How does a small protein grip a surface that is greasy in one place and acidic in the next? Hydrophobic side chains need partners of the right shape, while charged groups and exposed backbone need something to replace the water they give up. A contact-dependent growth inhibition system immunity protein from Sphingomonadaceae poses both problems across a site made of helices and loops, and our binder is a nanobody. All structures and binding effects here come from computational prediction, with none measured at the bench.

Target: MRHRPLADVGKISFIAAMVAQKTDFGKTLEQLTGLRAGDPSDAPTELVEGILRSWKKPLNDLSNEEICDLVIQHDGYPFVLDLVFPKLETNPLFDGGHYPGDVLSVLIRADPEIWAERPQYKAALQSLYQRALHGSTDDVWGFRDSLGLPESGVQAN

Starting nanobody: QVQLVESGGGLVQAGGSLRLSCAASGFKIRFYTMAWYRQAPGKEREWVAAISPGGRTTRYADSVKGRFTISRDNAKNTVYLQMNSLKPEDTAVYYCNVGPGNYWDYGPGYWGQGTQVTVSA

Computed backbone of the complex, before any changes:
């Protein structure tokens, strides 16, 4: 089936082209936004300390945990989208540290303004959502619950 | 350079109204909760109101609920505070900044000069 390989290549090329064209991953969130984060040594918790440190590292140097904390805490937008969408394309139920699909569920519920400079990622949400719903029953429980979907274990419509 | 410039303050009688504006430059407010704060002489700066990035959610300090309305125009990179039924205890310098959140609460802040609001009895 010729269209299956072309669709896969088209998806990969689209994401890669958008990332390569827009964001310099050698820069920090401070450099990209023009804003300065606070001193991590003043942070009251390890989570806040980690967020503040994440702002001072080149995007290339952020760990998966750091990227996911930024997304879930609604921080580092829009640039954090460029980091997390490749992970979601690989696995829509990617687990950011709370449950499979926690990152995707946050993005689905997010304020629409986060997409203003990345509309292609918003357009990808529906496909990611459908792929997540067709994940294994064990993996999908937290994701479905976070969105208020029926528990019956049947596929949402 | 990040800059926040407040305007629209002034002298007004109790019961009167003012509309404050905050023009942001050097970053795009559309991705952030934005907030108004105020500081009366001899007091600590206090939070007044906050508005979510798209404007869908607003929150207010108890002392101003029902009298103040926060709004935003992301295309103009500007935040507003409509202040009605003003009272002498509303007298303060008013500042905007990014709102309470996970990252900038512990940062240096970008406090401009603010705009003075004085409410006479």
């Amino acid at each position: 089936m010729r269209h299956r390989p072309l669709a896969d290549v088209g998806k990969i090329s689209f994401i890669a082209a958008m990332v390569a064209q827009k964001t310099d991953f050698g820069k920090t969130l401070e450099q990209l936004t023009g804003l300065r984060a606070g001193d991590p040594s003043d942070a009251p918790t390890e989570l806040v300390e980690g967020i503040l440190r994440s702002w001072k590292k080149p995007l290339n140097d952020l760990s998966n945990e750091e990227i996911c904390d930024l997304v879930i805490q609604h921080d580092g937008y829009p640039f954090v989208l460029d980091l997390v969408f490749p992970k979601l394309e690989t696995n829509p139920l990617f687990d950011g540290g709370h449950y499979p699909g926690d990152v995707l569920s946050v993005l689905i519920r997010a304020d629409p303004e986060i997409w203003a400079e990345r509309p292609q990622y918003k357009a990808a949400l529906q496909s990611l959502y459908q792929r997540a719903l067709h994940g294994s029953t064990d993996d999908v429980w937290g994701f479905r619950d976070s969105l208020g979907l029926p528990e019956s274990g049947v596929q949402a419509n | 350079q990040v800059q926040l410039v407040e305007s629209g303050g002034g002298l007004v009688q109790a019961g009167g109204s003012l509309r404050l504006s905050c023009a942001a430059s050097g970053f795009k407010i559309r991705f952030y909760t934005m907030a108004w704060y105020r500081q009366a002489p001899g007091k600590e700066r206090e939070w007044v109101a906050a508005i979510s990035p798209g404007g869908r959610t607003t929150r207010y300090a108890d002392s101003v609920k029902g009298r103040f309305t926060i709004s935003r125009d992301n295309a103009k990179n500007t935040v507003y505070l409509q202040m009605n039924s003003l009272k002498p205890e509303d007298t303060a310098v008013y500042y905007c900044n990014v709102g309470p959140g996970n990252y900038w609460d512990y940062g240096p802040g970008y406090w401009g000069q603010g705009t003075q609001v004085t409410v006479s009895a």

Numbering runs sequentially along each chain, without an antibody scheme. Every substitution is in the nanobody, and each mutant is built on and compared with the baseline, the best design so far.

The F31A mutant is predicted to bind far less tightly than the starting design. In CDR1, Phe31 rests against the target's Tyr77, Pro78, Ile114 and Glu117. Alanine reduces that ring to a methyl group, and the complex no longer models reliably. The ring is probably an anchor, and it stays.

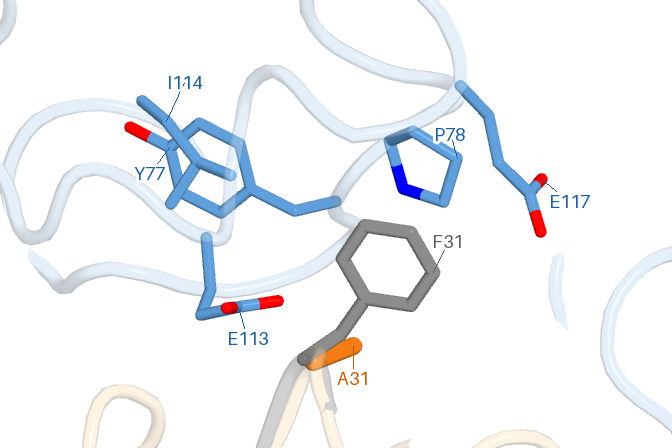
F31A overlaid on the earlier pose near target Tyr77, Pro78 and Ile114, with the old side chain gray, the new one orange and target residues blue. In every panel, a dashed line is a polar contact in that particular model; some don't hold up in repeat predictions, and the text doesn't count them.

After Y106L, the binder is expected to lose affinity. Tyr106 in CDR3 lies against the target's Pro44 and Val48. Leucine is hydrophobic too, but shorter and without a flat face, which may matter here. The mutant's placement is too uncertain to say more, and tyrosine is kept.

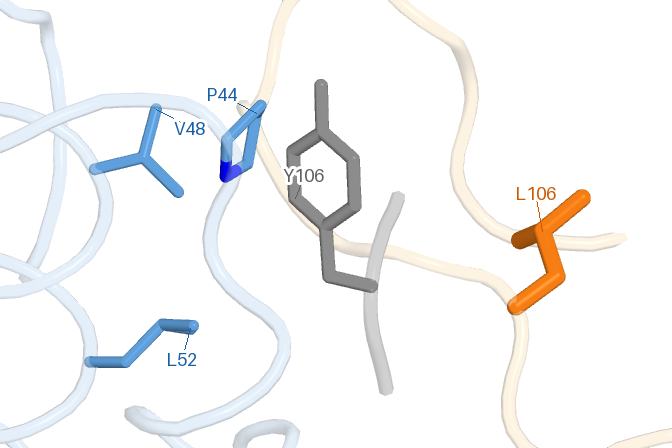
Y106L overlaid on the earlier pose, beside target Pro44, Val48 and Leu52.

With W104L, the modelled complex seems more tightly bound. Neither tryptophan nor leucine touches the target consistently at this CDR3 position, so the contacts offer no explanation. A smaller side chain might let the loop settle more easily. This mutant becomes the baseline.

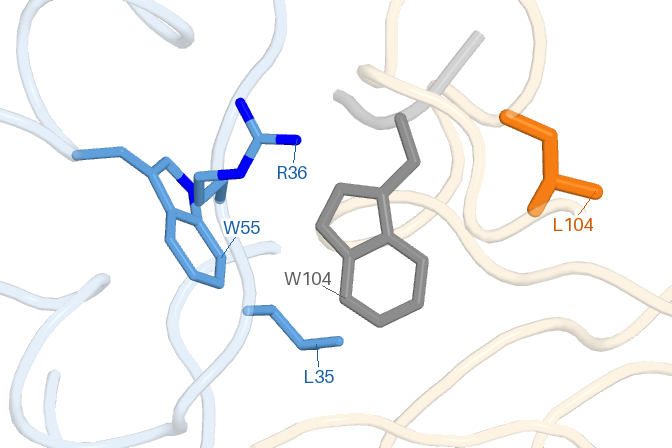
W104L, shown with target Leu35, Arg36 and Trp55.

F27R leaves the predicted hold on the target much looser. Phe27 in CDR1 leans on the target's Leu35, and with arginine no dependable binding arrangement emerges. A charged group is likely a poor neighbor for that leucine, and the ring may also support its own loop. Phenylalanine remains.

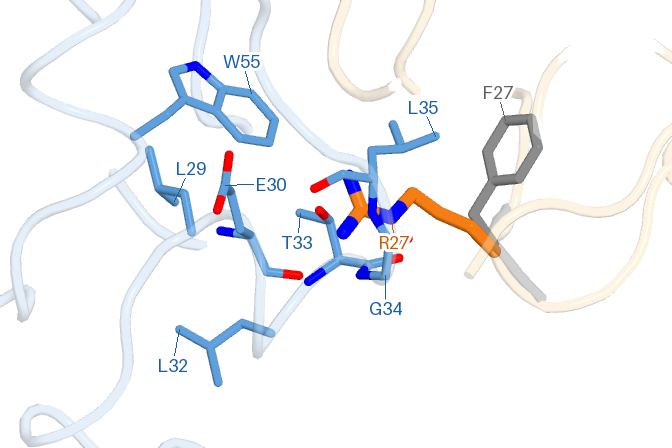
F27R overlaid on the earlier pose, near target Thr33, Leu35 and Trp55.

The P100L mutant should, by prediction, bind more tightly than the baseline. Pro100 in CDR3 has no lasting contact, whereas leucine reaches the target's Ala37 and Trp55. Binder Asn102 also gains a hydrogen bond to the backbone of target Gln73, and binder Tyr106 meets target Leu52. Leucine appears to cover hydrophobic surface that proline left unused, and it is carried forward.

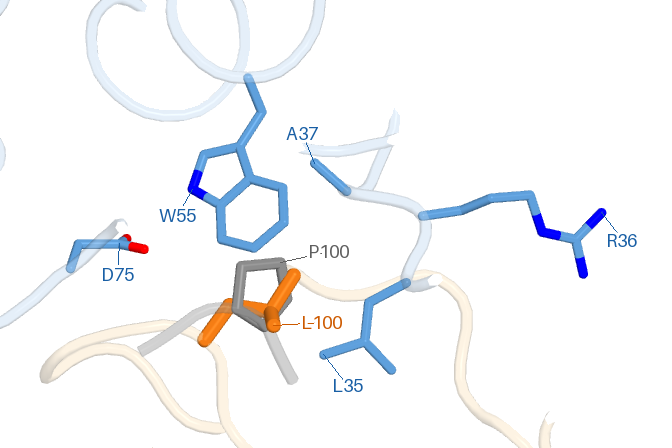
P100L among target Leu35, Ala37 and Trp55.

After P108L and G109D together, the binder shows a computed gain in affinity. In CDR3, Pro108 touched the target's Arg36 and Ala37; leucine sits against Leu35, Ala37 and Trp55. Gly109 had no stable partner, while aspartate lies along target Arg36 and Gly38 and forms a backbone-to-backbone hydrogen bond with Arg36.

Nearby, binder Leu100 trades target Ala37 for Ile51 and Leu52, and the binder gives up hydrogen bonds from Asn102 and Tyr106. Fuller hydrophobic packing may outweigh those losses, though neither substitution can be credited alone. Both enter the baseline.

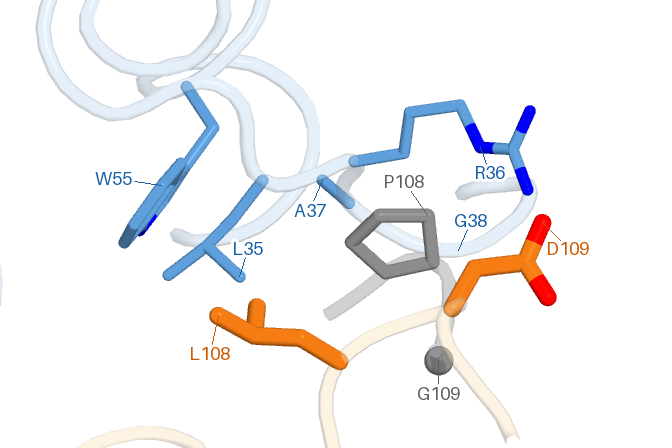
P108L and G109D near target Leu35, Arg36, Ala37 and Trp55, with the old binder overlaid on the new pose.

With Y106L on this updated baseline, the predicted complex seems more loosely bound. Tyr106 now spans the target's Pro44, Val48 and Leu52, and leucine keeps Pro44 and Val48 but misses Leu52. Two different backgrounds thus favor tyrosine, plausibly for its reach, and it is retained.

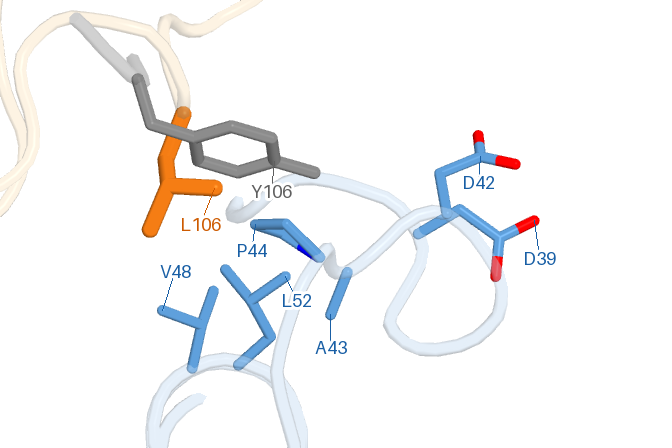
Y106L beside target Pro44, Val48 and Leu52.

L100S leaves the modelled grip far weaker. Serine forms a hydrogen bond with the target's Asp75 but abandons leucine's packing on Ile51 and Leu52, and binder Val98 loses touch with target Leu35. A new hydrogen bond, which must compete with water, apparently cannot pay for uncovering a greasy patch. Leucine stays.

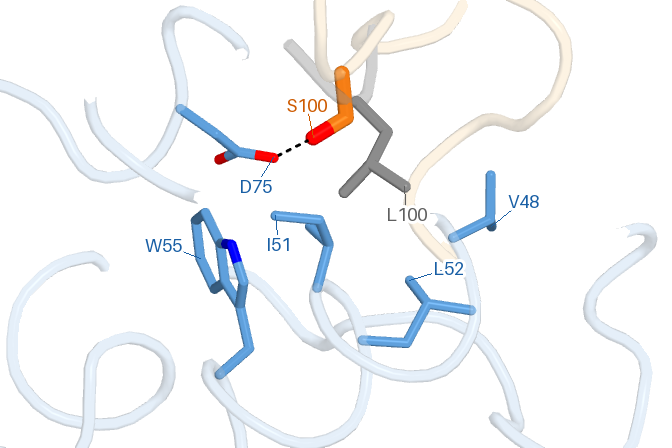
L100S with target Ile51, Leu52, Trp55 and Asp75.

The mutant combining R30H and G101N is expected to bind much less tightly. Arg30 in CDR1 forms a salt bridge with the target's Glu113 and touches Ala116; histidine, shorter and mostly neutral, only grazes them. In CDR3, Gly101 scarcely met the target, while asparagine hydrogen bonds to the backbone of Gln73 and His74. Its neighbor Asn102, however, loses its own backbone bond to Gln73. Either substitution could be responsible, and neither is kept.

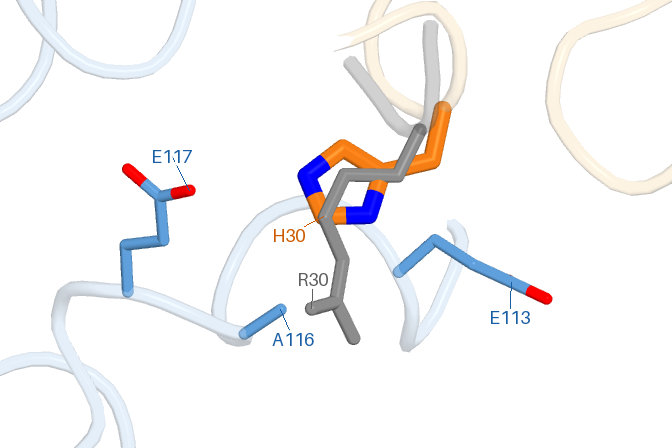
R30H facing target Glu113, Ala116 and Glu117.

After G101A and N102D, the binder suffers a large predicted loss in affinity. Asn102 in CDR3 had hydrogen bonded to the backbone of target Ile72 and Gln73 and rested against Gln73 and His74. Aspartate merely brushes Gln73, as does the new alanine. A negative charge may sit badly near backbone carbonyls and the target's Asp75, or the loop may need glycine's flexibility at 101. The pair cannot separate these ideas, and the baseline stands.

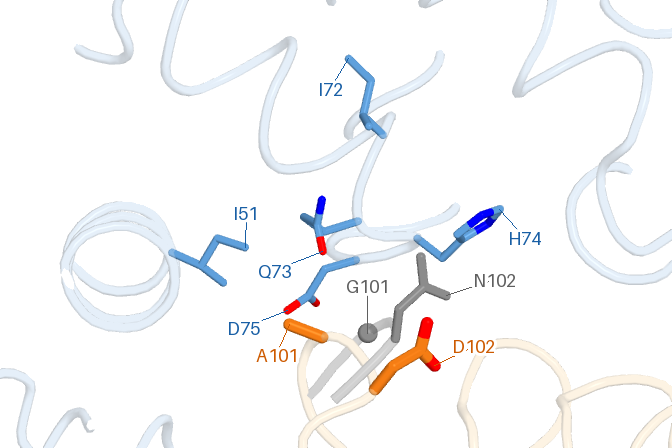
G101A and N102D near target Ile72, Gln73, His74 and Asp75.

With P53A and Y103G, the computed complex seems looser. Pro53 in CDR2 sat against the target's His74 and Asp111, which alanine hardly reaches. Tyr103 in CDR3 covered target Leu47, Val48 and Gln73, and glycine holds none of them. Both substitutions remove packing and make their loops more flexible, so either could carry the cost. Both are dropped.

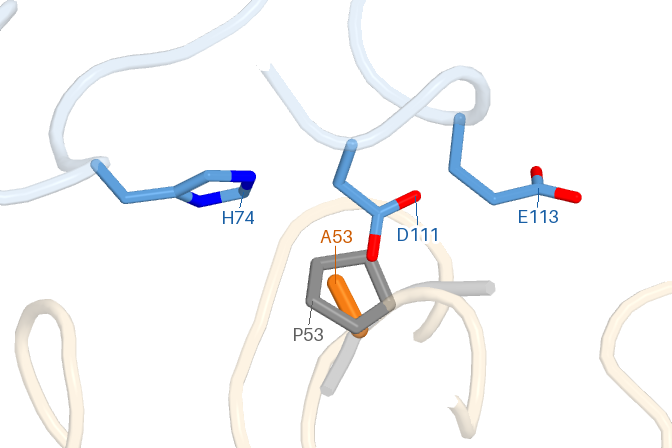
P53A beside target His74, Asp111 and Glu113.

N102L leaves the predicted hold tighter. Leucine gives up asparagine's hydrogen bond to target Ile72, but its main chain bonds to Gln73 and it still rests on His74. In CDR2, Ser52 gains a hydrogen bond to target Asp111, Pro53 meets Ile114, and Arg56 bonds to the backbone of Arg109, while a few contacts around target Gly34 to Arg36 fade. Position 102 evidently needs no polar side chain, and the benefit may come from a small reseating of the binder. Leu102 joins the baseline.

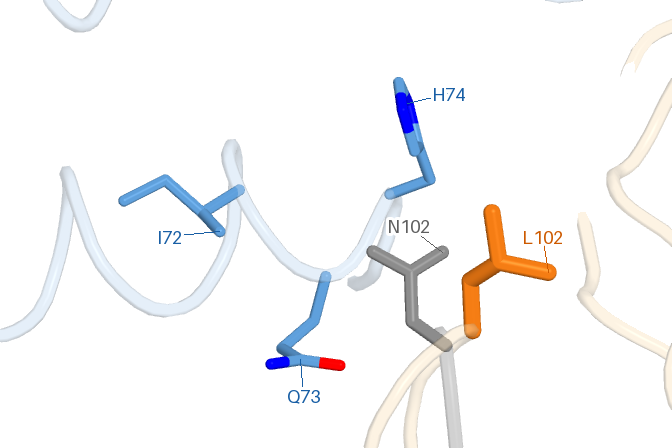
N102L alongside target Ile72, Gln73 and His74.

The mutant carrying G54N and L100S should bind far less tightly, according to the prediction. Gly54 in CDR2 offered a backbone hydrogen bond to the target's Asp111, and Leu100 covered Ile51, Leu52 and Trp55. The mutant has no trustworthy modelled position on the target. Since L100S was very costly by itself, this says little about asparagine at 54. Neither is adopted.

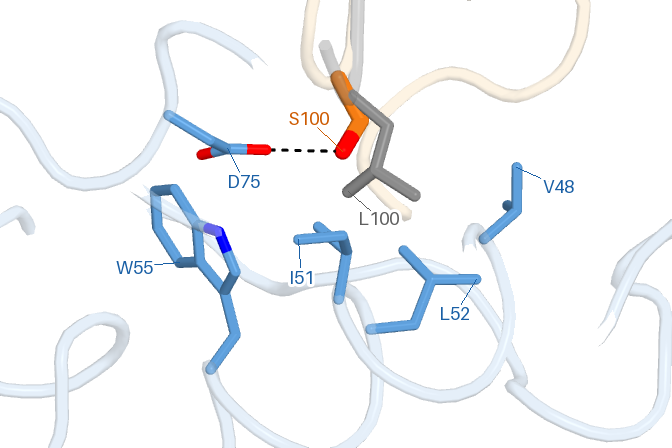
L100S near target Ile51, Leu52 and Trp55.

After Y32F, predicted affinity is about level with the baseline. Both rings at this CDR1 position lie on the target's Thr33 and Leu35, and binder Val98 regains contact with Leu35. The hydroxyl seems to add little to what the ring does. With no clear gain, tyrosine stays.

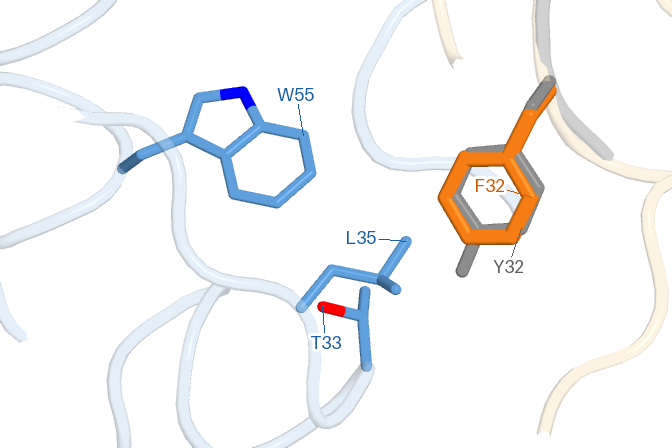
Y32F next to target Thr33, Leu35 and Trp55.

With L100Y, the modelled complex seems much more loosely bound. Tyrosine still touches the target's Ile51 and Leu52 and adds a hydrogen bond to the Gly38 backbone, but it loses Trp55. Binder Arg56 also loses its bonds to target Arg109 and Asp111, and Leu102 its backbone pairing with Gln73. The ring is probably too bulky, nudging the binder out of register. Leucine, which fared better than proline, serine and tyrosine, is retained.

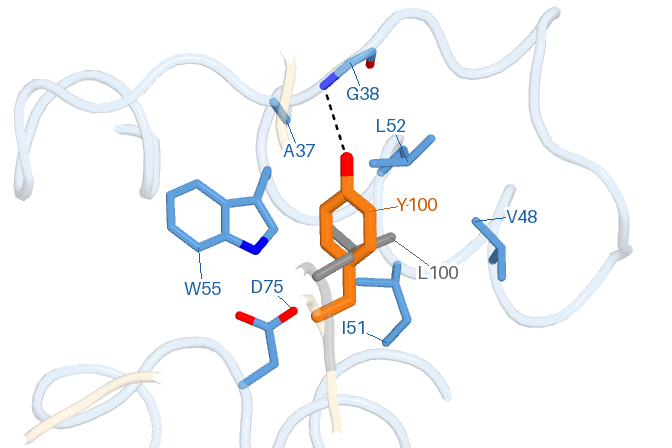
L100Y among target Gly38, Ile51, Leu52 and Trp55.

L102Y leaves the computed hold about as it was. Tyrosine preserves both the main-chain bonding to target Gln73 and the contact with His74. This fits a position that works largely through its backbone and accepts large, uncharged side chains of different shapes. The baseline keeps leucine.

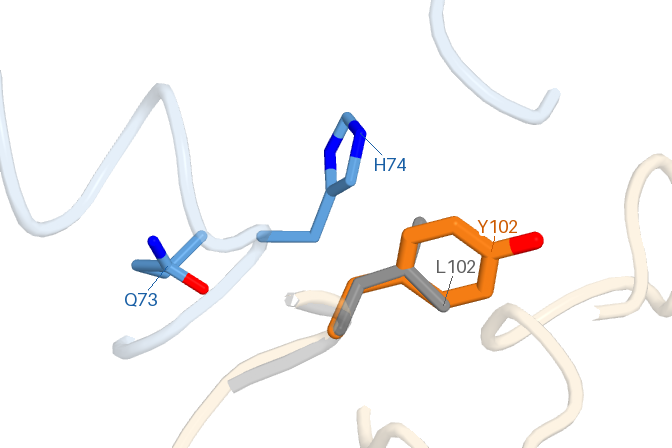
L102Y beside target Gln73 and His74.

The G54R mutant is predicted to bind less tightly than the baseline. Arginine makes a salt bridge with the target's Glu117, but the backbone hydrogen bond from position 54 moves from Asp111 to Glu113. Binder Arg30 switches its salt bridge from Glu113 to Glu117, and Phe31 comes away from Tyr77 and Pro78. The added charge seems to be accommodated at the expense of an aromatic anchor, so glycine remains.

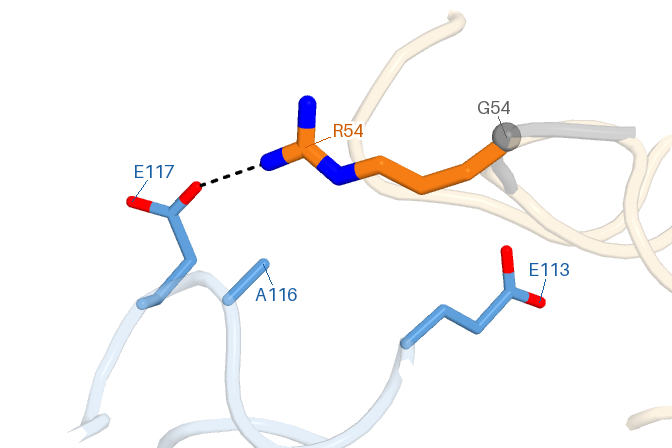
G54R near target Glu113, Ala116 and Glu117, with the old binder overlaid on the new pose.

The best design overall carries P100L, N102L, W104L, P108L and G109D, all in CDR3. It is predicted to bind far more tightly than the starting nanobody, with a confidently modelled interface in which Leu104 now touches the target's Leu47, Val48, Ile51 and Gln73.

Final nanobody: QVQLVESGGGLVQAGGSLRLSCAASGFKIRFYTMAWYRQAPGKEREWVAAISPGGRTTRYADSVKGRFTISRDNAKNTVYLQMNSLKPEDTAVYYCNVGLGLYLDYGLDYWGQGTQVTVSA

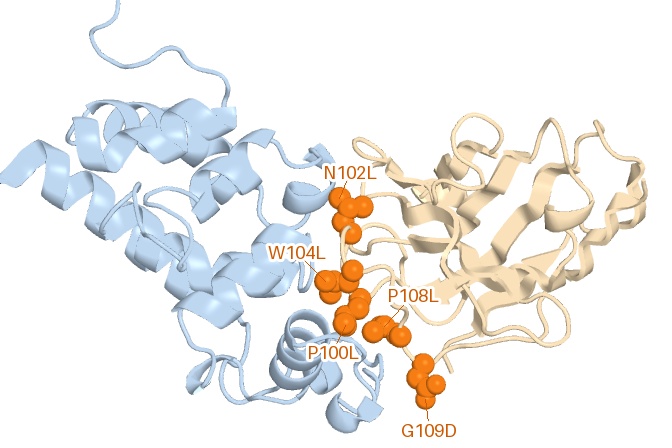
The whole final complex, with the target pale blue, the binder pale orange and the side chains that differ from the start as orange spheres.

The predictions favor a CDR3 that covers the target's hydrophobic surface with well-fitted side chains. Leucine suits binder position 100, against target Ile51, Leu52 and Trp55, and also 104. Leu108 and Asp109, supported only as a pair, follow the target's Leu35 to Ala37 loop. Position 106 prefers tyrosine's reach across target Pro44, Val48 and Leu52. At 102, leucine or tyrosine serves, with the main chain bonded to target Gln73.

In CDR1, the models favor aromatic rings: Phe31 against target Tyr77, Pro78 and Ile114, Phe27 against Leu35, and either tyrosine or phenylalanine at 32. The target's acidic Asp111 and Glu113 are met by hydrogen bonds from CDR2, with glycine at 54, and a salt bridge from binder Arg30. Keeping Arg30, Pro53, Gly101 and Tyr103 is prudent, although each was changed only alongside another residue.

The predictions argue against shrinking the rings at 31 and 106, putting arginine at 27 or 54, and placing a small polar or bulky aromatic residue at 100. On this target, a new hydrogen bond or salt bridge is unlikely to help if it displaces hydrophobic packing that already fits.